# Shaping a minibinder against a DUF2493 domain

How can a small helical protein cover a surface where oily and charged side chains lie side by side? Burying the first kind is usually favorable, while the second needs water or a polar partner. This problem is posed by the target, a DUF2493 domain-containing protein from Dependentiae bacterium, at a site built from helix, strands and loops. All structures and binding effects here are computed estimates that have not been tested by experiment.

Target sequence: MDKIIVAGGRDFDDYFMVCLTLERRFAINDEIVSGGAKGADALGERYAHEQATNFRRFPADWDRYGKGAGWRRNKEMAEYADVLIAFWDGKSTGTRSMIHLALKHGLEVHVYRYGPKT

Starting binder: MSPEERERRLRKLGNAVKALDTIVDILELTPEDKAFVEPLAEIIMGVAYELGDPDAFAKALALKRGFERRVEEEMRRRQ

Backbone model:
Amino acid sequence: MDKIIVAGGRDFDDYFMVCLTLERRFAINDEIVSGGAKGADALGERYAHEQATNFRRFPADWDRYGKGAGWRRNKEMAEYADVLIAFWDGKSTGTRSMIHLALKHGLEVHVYRYGPKT
Amino acid sequence: MSPEERERRLRKLGNAVKALDTIVDILELTPEDKAFVEPLAEIIMGVAYELGDPDAFAKALALKRGFERRVEEEMRRRQ
């Protein structure tokens, strides 16, 4: 059983791409891990619901930690999970931080570009 | 380390190099992007050294150096 973080930009809305990428990597007993944000996180949760997968959410505690809550939540996910699948436009700082944390913690990392190429 | 563990780590290393390649293609060539790429490349190179994988090390180094040159050229052009 692998624990797979689905993360990415808050404006990412391509569910077909999520399904396509997860069908290549997600095994029947694997668990979807979400940070509870909009966009890619929410699409990963939708996949877990529609495919009836194992699922775990790591909410950020904004009331307690303020601006650092997102980073703390991402660090907890990197400590828990085995794989990161990130959908990134090159601009989202939360996704940037998640990629860095995942590589630092030795996760299997896959990055998928979305948005216009410049 | 067991042969199975070594294989898993080499596979993760390959995925990391591919991820770095994707990242340097996405980014817009700013000093902030350079500050992001350098630590990632150093992590990957460290793992490649630990595992004794000179090809992965060389690829990560080339990606880092190539990106640094592109950022420097872009900064000069904007002046």
């Amino acid at each position: 059983m692998d624990k797979i973080i689905v993360a990415g930009g808050r404006d990412f809305d391509d569910y077909f791409m999520v399904c396509l990428t997860l069908e290549r990597r997600f095994a029947i007993n694997d668990e979807i891990v979400s940070g509870g944000a909009k966009g890619a996180d929410a699409l990963g949760e939708r996949y877990a619901h529609e495919q009836a997968t194992n699922f775990r959410r790591f909410p950020a505690d904004w009331d307690r930690y303020g601006k650092g809550a997102g980073w703390r939540r991402n660090k907890e996910m990197a400590e828990y999970a085995d794989v990161l699948i990130a959908f990134w436009d090159g601009k989202s700082t939360g996704t940037r931080s998640m990629i860095h944390l995942a590589l630092k913690h030795g996760l299997e990392v896959h990055v998928y570009r979305y948005g216009p190429k410049t | 380390m067991s042969p199975e563990e070594r294989e898993r780590r080499l596979r993760k290393l390959g995925n990391a190099v591919k991820a770095l390649d994707t990242i340097v293609d996405i980014l817009e060539l700013t000093p902030e992007d350079k500050a992001f790429v350098e630590p990632l490349a150093e992590i990957i190179m460290g793992v490649a050294y630990e595992l004794g994988d000179p090809d992965a090390f060389a690829k990560a180094l080339a990606l880092k150096r190539g990106f640094e040159r592109r950022v420097e050229e872009e900064m000069r052009r904007r002046q």

Each round makes one or two swaps in the working design, the best binder so far, and is compared with it. Unless stated otherwise, residues numbered up to 79 are the binder's and higher ones are the target's.

## 1. What happens with Asp25 to Trp and Glu28 to Leu?

The predicted effect is strongly negative. Asp25, in the first helix, forms salt bridges with the target's Arg113 and Lys117, and Glu28, in the following loop, pairs with Lys91. Hydrophobic replacements cannot match those charges, which may explain why no reliable complex emerges.

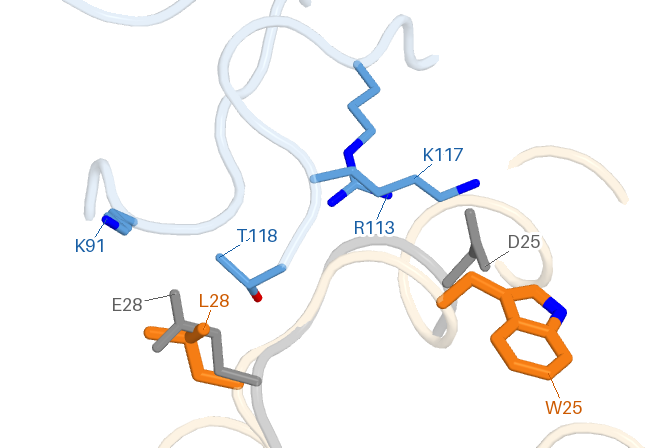
Asp25 to Trp and Glu28 to Leu, overlaid on the earlier pose near Lys91, Arg113, Lys117 and Thr118, with old side chains gray, new ones orange and target residues blue. These views use one predicted model apiece and draw its polar contacts as dashes; the text goes by what most predictions agree on, which may be fewer bonds.

## 2. How does Ile43 to Met fare?

It ranks worse. Ile43, in the second helix, rests against Lys104. Methionine also reaches Leu103, but Asp25 loses its salt bridge to Arg113, so the longer side chain may shift how the binder sits.

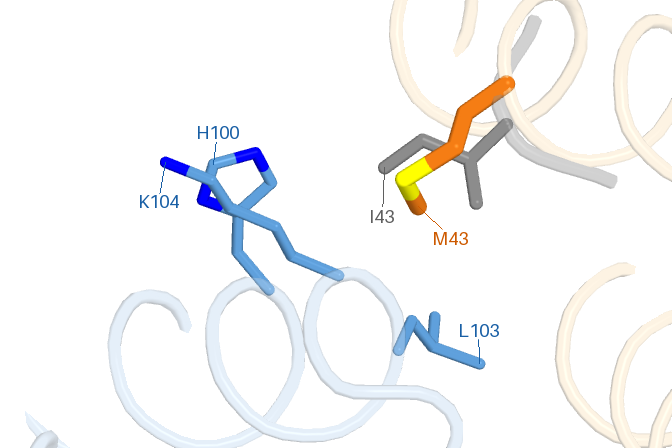
Ile43 to Met beside the target's His100, Leu103 and Lys104.

## 3. What does Asp25 to Asn do?

The variant is far less likely to bind, by the model, and has no dependable placement. Asparagine keeps aspartate's size without its charge, suggesting that attraction to Arg113 and Lys117 helps anchor the binder.

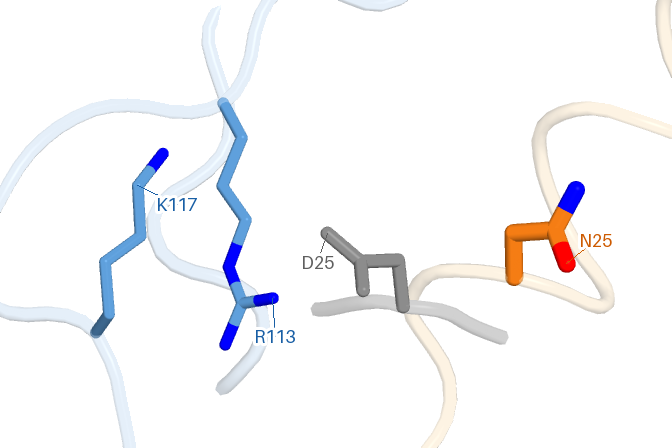
Asp25 to Asn near the target's Arg113 and Lys117.

## 4. What comes of Ala19 to Ile?

This swap is predicted to be very harmful. Ala19, in the first helix, just grazes the strand residues Val109 and Val111. Isoleucine leaves no convincing complex, probably because there is too little room for it.

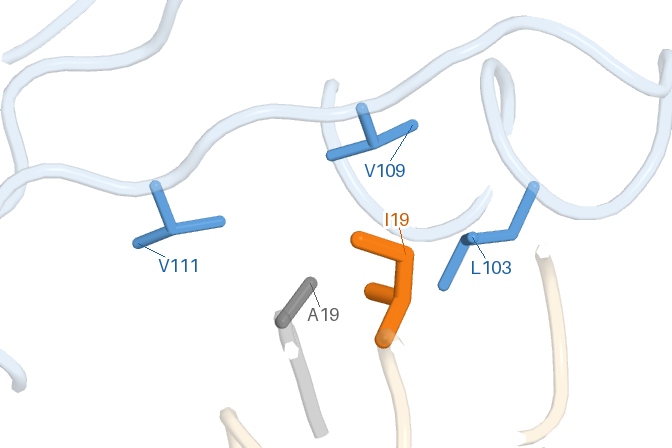
Ala19 to Ile facing the target's Leu103, Val109 and Val111.

## 5. What about Pro31 to Leu with Asp33 to Asn?

The pair ranks about the same and is not kept. In the second helix, position 31 has no lasting target contact either way, while position 33 gives up a salt bridge to Arg96. That bridge seems dispensable, unless the other swap offsets its loss.

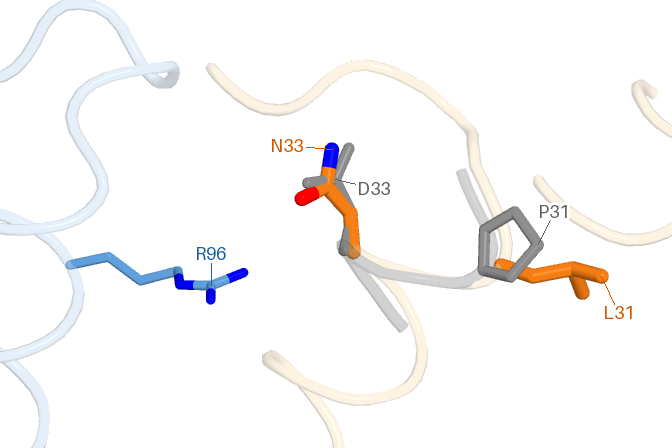
Pro31 to Leu and Asp33 to Asn with the target's Arg96.

## 6. How do Asn15 to Ala and Ile26 to Met fare?

They come out ahead in the prediction, and both first-helix swaps enter the working design. Asn15 lies against His110, which alanine only brushes. Ile26 meets Arg113, whereas flexible methionine also reaches Trp88 and Asp89. That wider coverage could help, but neither swap is tested alone.

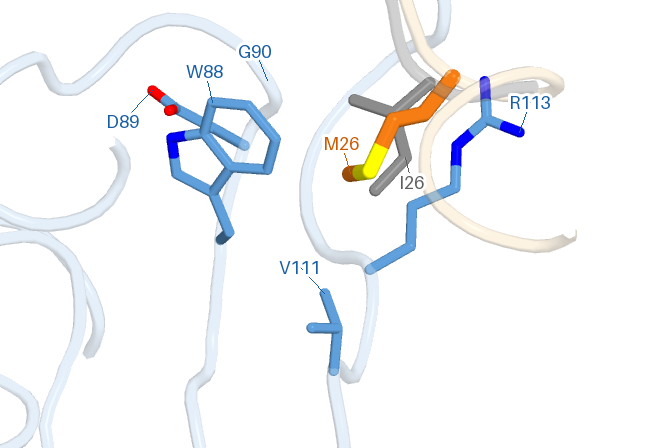
Ile26 to Met among the target's Trp88, Asp89 and Arg113.

## 7. What follows from Met26 to Asp?

It ranks far worse. Methionine covers Trp88, Asp89 and Arg113, but with aspartate the binder cannot be placed with confidence. Despite the nearby arginine, a short acid probably suits neither the tryptophan ring nor the like-charged Asp89.

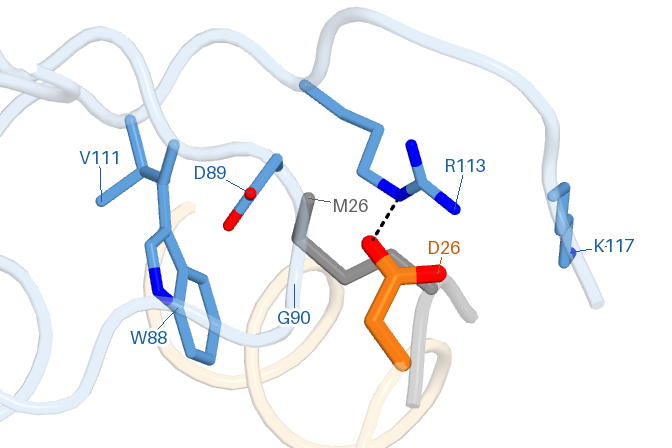
Met26 to Asp near the target's Trp88, Asp89 and Arg113.

## 8. What is the effect of Glu28 to Asp?

It is predicted to be harmless, with no gain, so glutamate stays. The shorter loop residue trades a salt bridge to Lys91 and packing against Thr118 for a hydrogen bond to Thr118, apparently an even exchange.

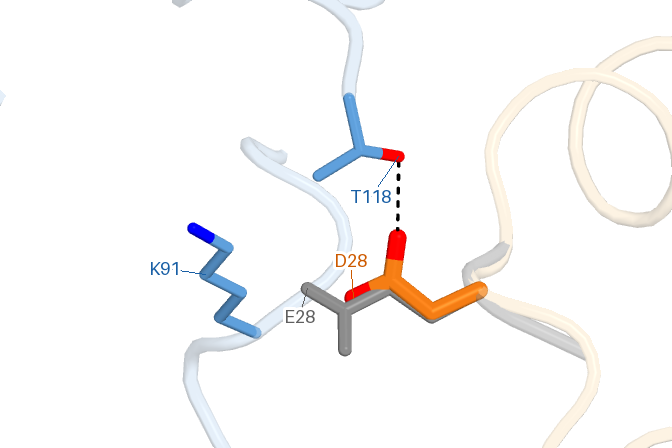
Glu28 to Asp with the target's Lys91 and Thr118.

## 9. What does Asp33 to Asn do alone?

The predicted effect is positive, and the swap is kept. In this background both side chains only skim Arg96, and the variant loses the bridge from Glu28 to Lys91. These contacts do not explain the gain.

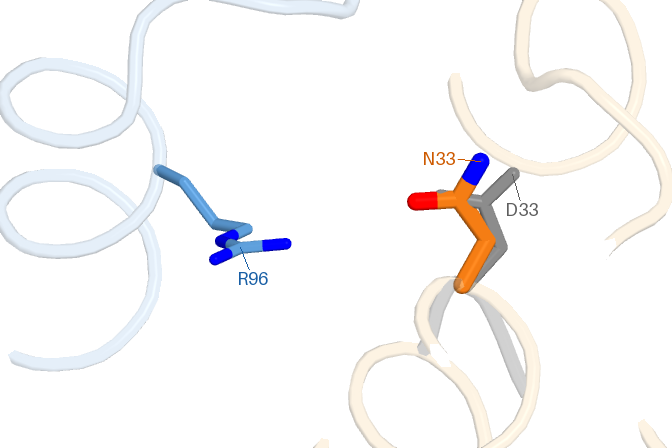
Asp33 to Asn beside the target's Arg96.

## 10. How does Pro39 to Ser turn out?

It ranks better and joins the working design. Proline, in the second helix, makes no lasting target contact, while serine hydrogen-bonds to His100. Elsewhere, Glu32 settles against Arg96, Ile43 reaches Leu103, and Met26 exchanges Asp89 for Gly90. Both the new bond and relief of proline's strain on the helix may contribute.

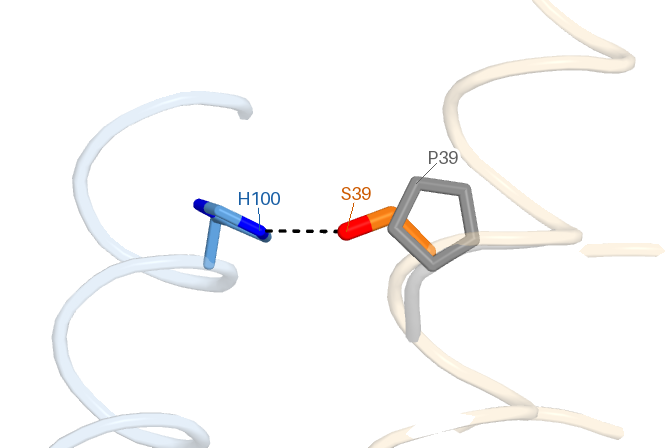
Pro39 to Ser near the target's His100.

## 11. What happens with Ala19 to Val?

The variant comes out behind in the prediction. Alanine now rests on Val111, and valine adds Val109 and His110, but Ile23 loses Val111 and Met26 loses Gly90. Extra bulk here seems to lift neighboring residues off the target.

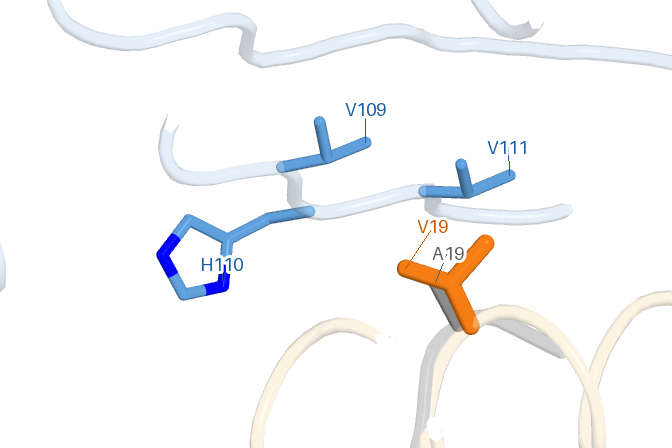
Ala19 to Val facing the target's Val109, His110 and Val111.

## 12. And Ala15 to Val?

The ranking is essentially unchanged, so alanine stays. Valine lies against Glu108 and His110, which alanine only brushes. However, the binder's Arg11 comes close to the target's Arg25, and their repulsion may cancel any benefit.

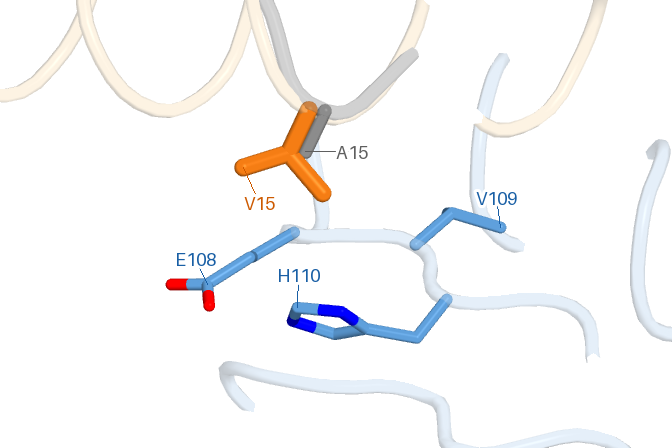
Ala15 to Val beside the target's Glu108, Val109 and His110.

## 13. What comes of Lys12 to Ser with Ile43 to Tyr?

Together they are predicted to be harmful. Lys12, in the first helix, hydrogen-bonds to the Gly106 backbone and lies along Glu108, and serine scarcely reaches either. Tyrosine keeps isoleucine's contact with Leu103 and Lys104 and bonds to their backbones, but Ser39 loses its bond to His100. Either swap could be responsible.

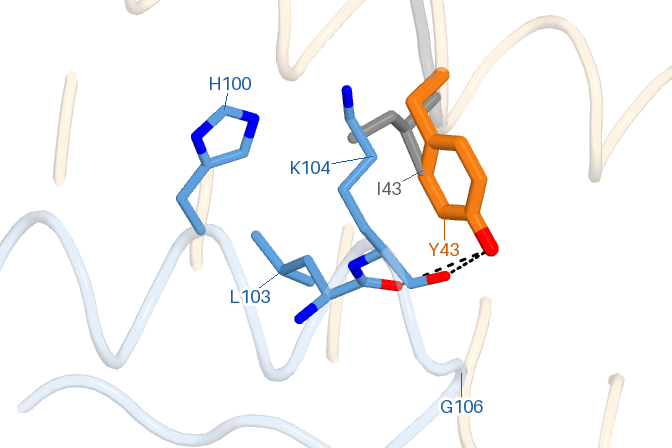
Ile43 to Tyr near the target's His100, Leu103, Lys104 and Gly106.

## 14. How do Leu27 to Lys and Asn33 to His fare?

They rank far worse. Leu27, in the loop, covers Trp88 and Gly90, whereas lysine meets Thr118 instead. Position 33 goes from skimming Arg96 to touching Trp88. Removing a hydrophobic partner from that ring is a plausible cost, though histidine may share the blame.

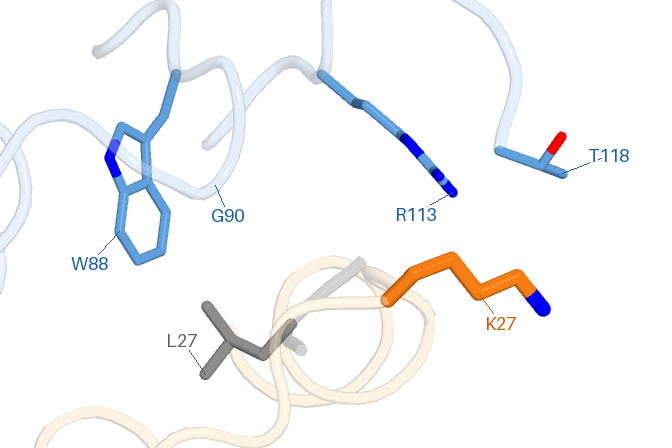
Leu27 to Lys with the target's Trp88, Gly90, Arg113 and Thr118.

## 15. What does Glu32 to Asn do?

By the model, binding becomes much less likely. This second-helix position keeps its backbone hydrogen bond to Arg96 but no longer nestles against that residue. Glutamate's length and negative charge probably suit the arginine better than a short, neutral amide does.

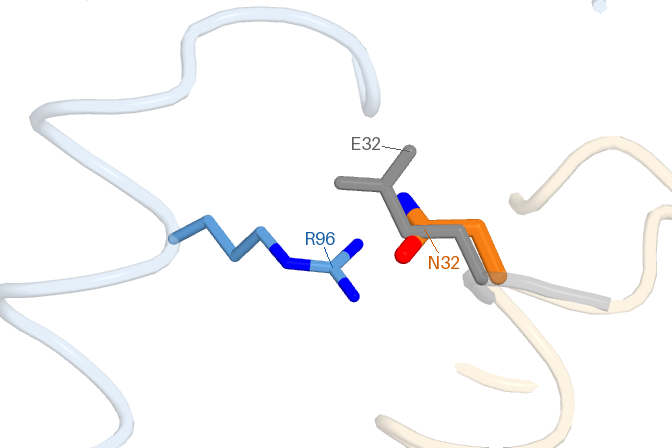
Glu32 to Asn beside the target's Arg96.

## 16. What about Lys12 to Glu with Ile43 to Phe?

The pair falls far behind in the prediction. Glutamate loses the bond to Gly106 and sets a negative charge against Glu108, where repulsion is likely. Phenylalanine still meets Leu103 and Lys104, but Glu32 loses its packing against Arg96 and Ser39 its bond to His100. The two swaps' effects cannot be separated.

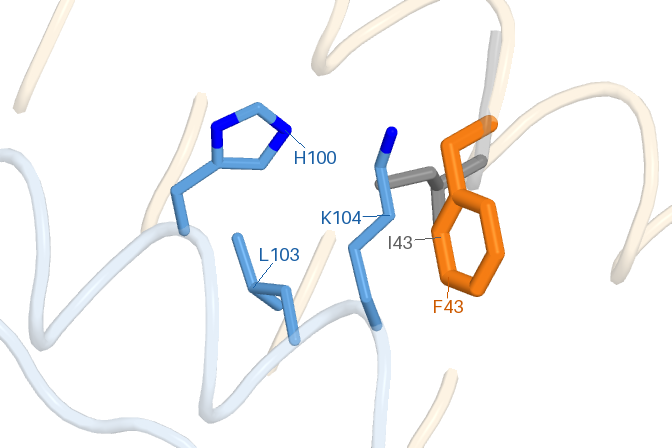
Ile43 to Phe near the target's His100, Leu103 and Lys104.

## 17. What follows from Met26 to Val and Phe36 to Asn?

The predicted effect is strongly negative, with no trustworthy complex. Met26 covers Trp88, Gly90 and Arg113, while Phe36, in the second helix, meets Trp88, Arg96 and His100. Shrinking both probably strips much of the hydrophobic cover from Trp88.

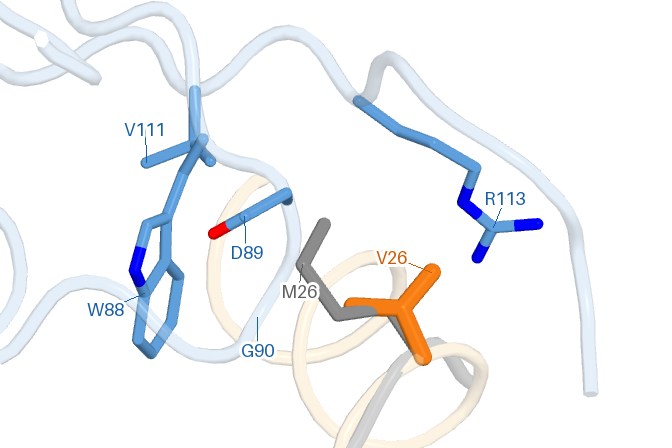
Met26 to Val overlaid on the earlier pose, near the target's Trp88, Gly90 and Arg113.

## 18. How does Ala19 to Phe turn out?

It ranks far worse. Alanine fits against Val111, but the large ring leaves the binder without a reliable placement. As with isoleucine and valine, the likely cause is crowding between helix and strand.

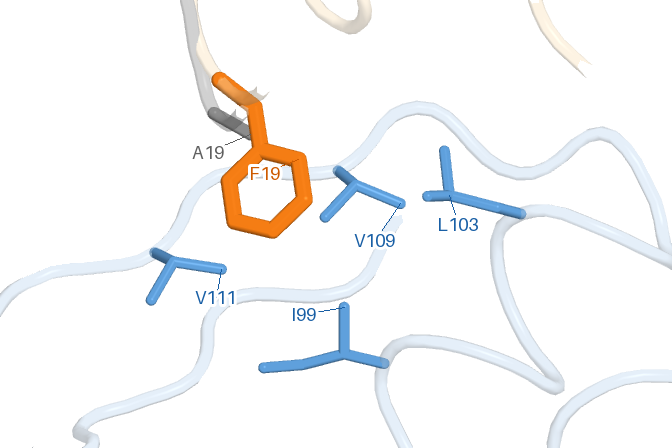
Ala19 to Phe facing the target's Ile99, Leu103, Val109 and Val111.

## 19. What happens with Phe36 to Tyr and Arg65 to Gln?

The pair is predicted to be helpful, and both swaps are kept. Tyrosine stays against Trp88 and Arg96 and adds a hydrogen bond to the Arg96 backbone. Positions 36 and 39 lose their His100 contacts, and Glu32 its packing against Arg96. Position 65, in the third helix, has no lasting target contact either way, so the new bond is a plausible explanation, though tyrosine is not tested alone.

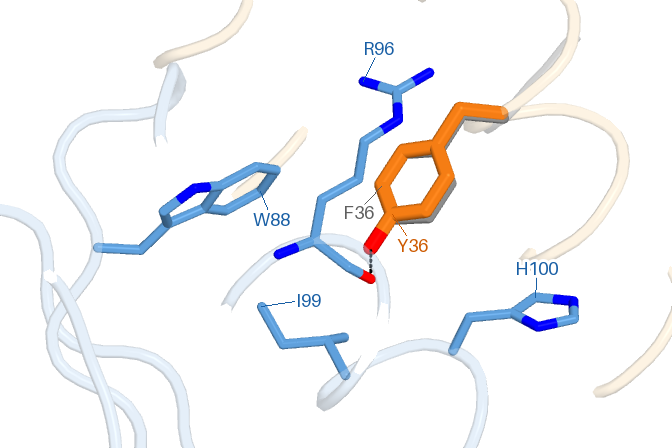
Phe36 to Tyr among the target's Trp88, Arg96, Ile99 and His100.

## What this target wants from a binder

The design from round 19 is the best overall and ranks far better than the start in the prediction. It carries Asn15 to Ala, Ile26 to Met, Asp33 to Asn, Phe36 to Tyr, Pro39 to Ser and Arg65 to Gln.

Final binder: MSPEERERRLRKLGAAVKALDTIVDMLELTPENKAYVESLAEIIMGVAYELGDPDAFAKALALKQGFERRVEEEMRRRQ

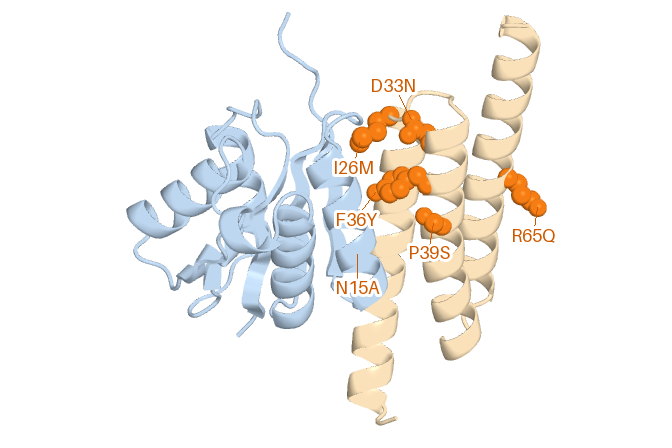
The final complex, with the target pale blue, the binder pale orange and changed side chains as orange spheres.

The predictions favor a hydrophobic cluster around the target's Trp88, built from Ile23, Met26, Leu27 and an aromatic ring at 36. Beside it, tiny Ala19 fits against Val111, while aliphatic Leu40 and Ile43 cover the target helix at His100, Leu103 and Lys104. Among polar groups, they favor an acid at 25 for Arg113, Glu32 and Asn33 beside Arg96, and serine over proline at 39. Lys12 also appears useful near Gly106 and Glu108, although it is only ever changed alongside position 43.

The predictions argue against enlarging Ala19, neutralizing Asp25, replacing Glu32 with a short amide or putting an acid at 26. With less certainty, they also disfavor a charge at 27 and longer or aromatic side chains at 43.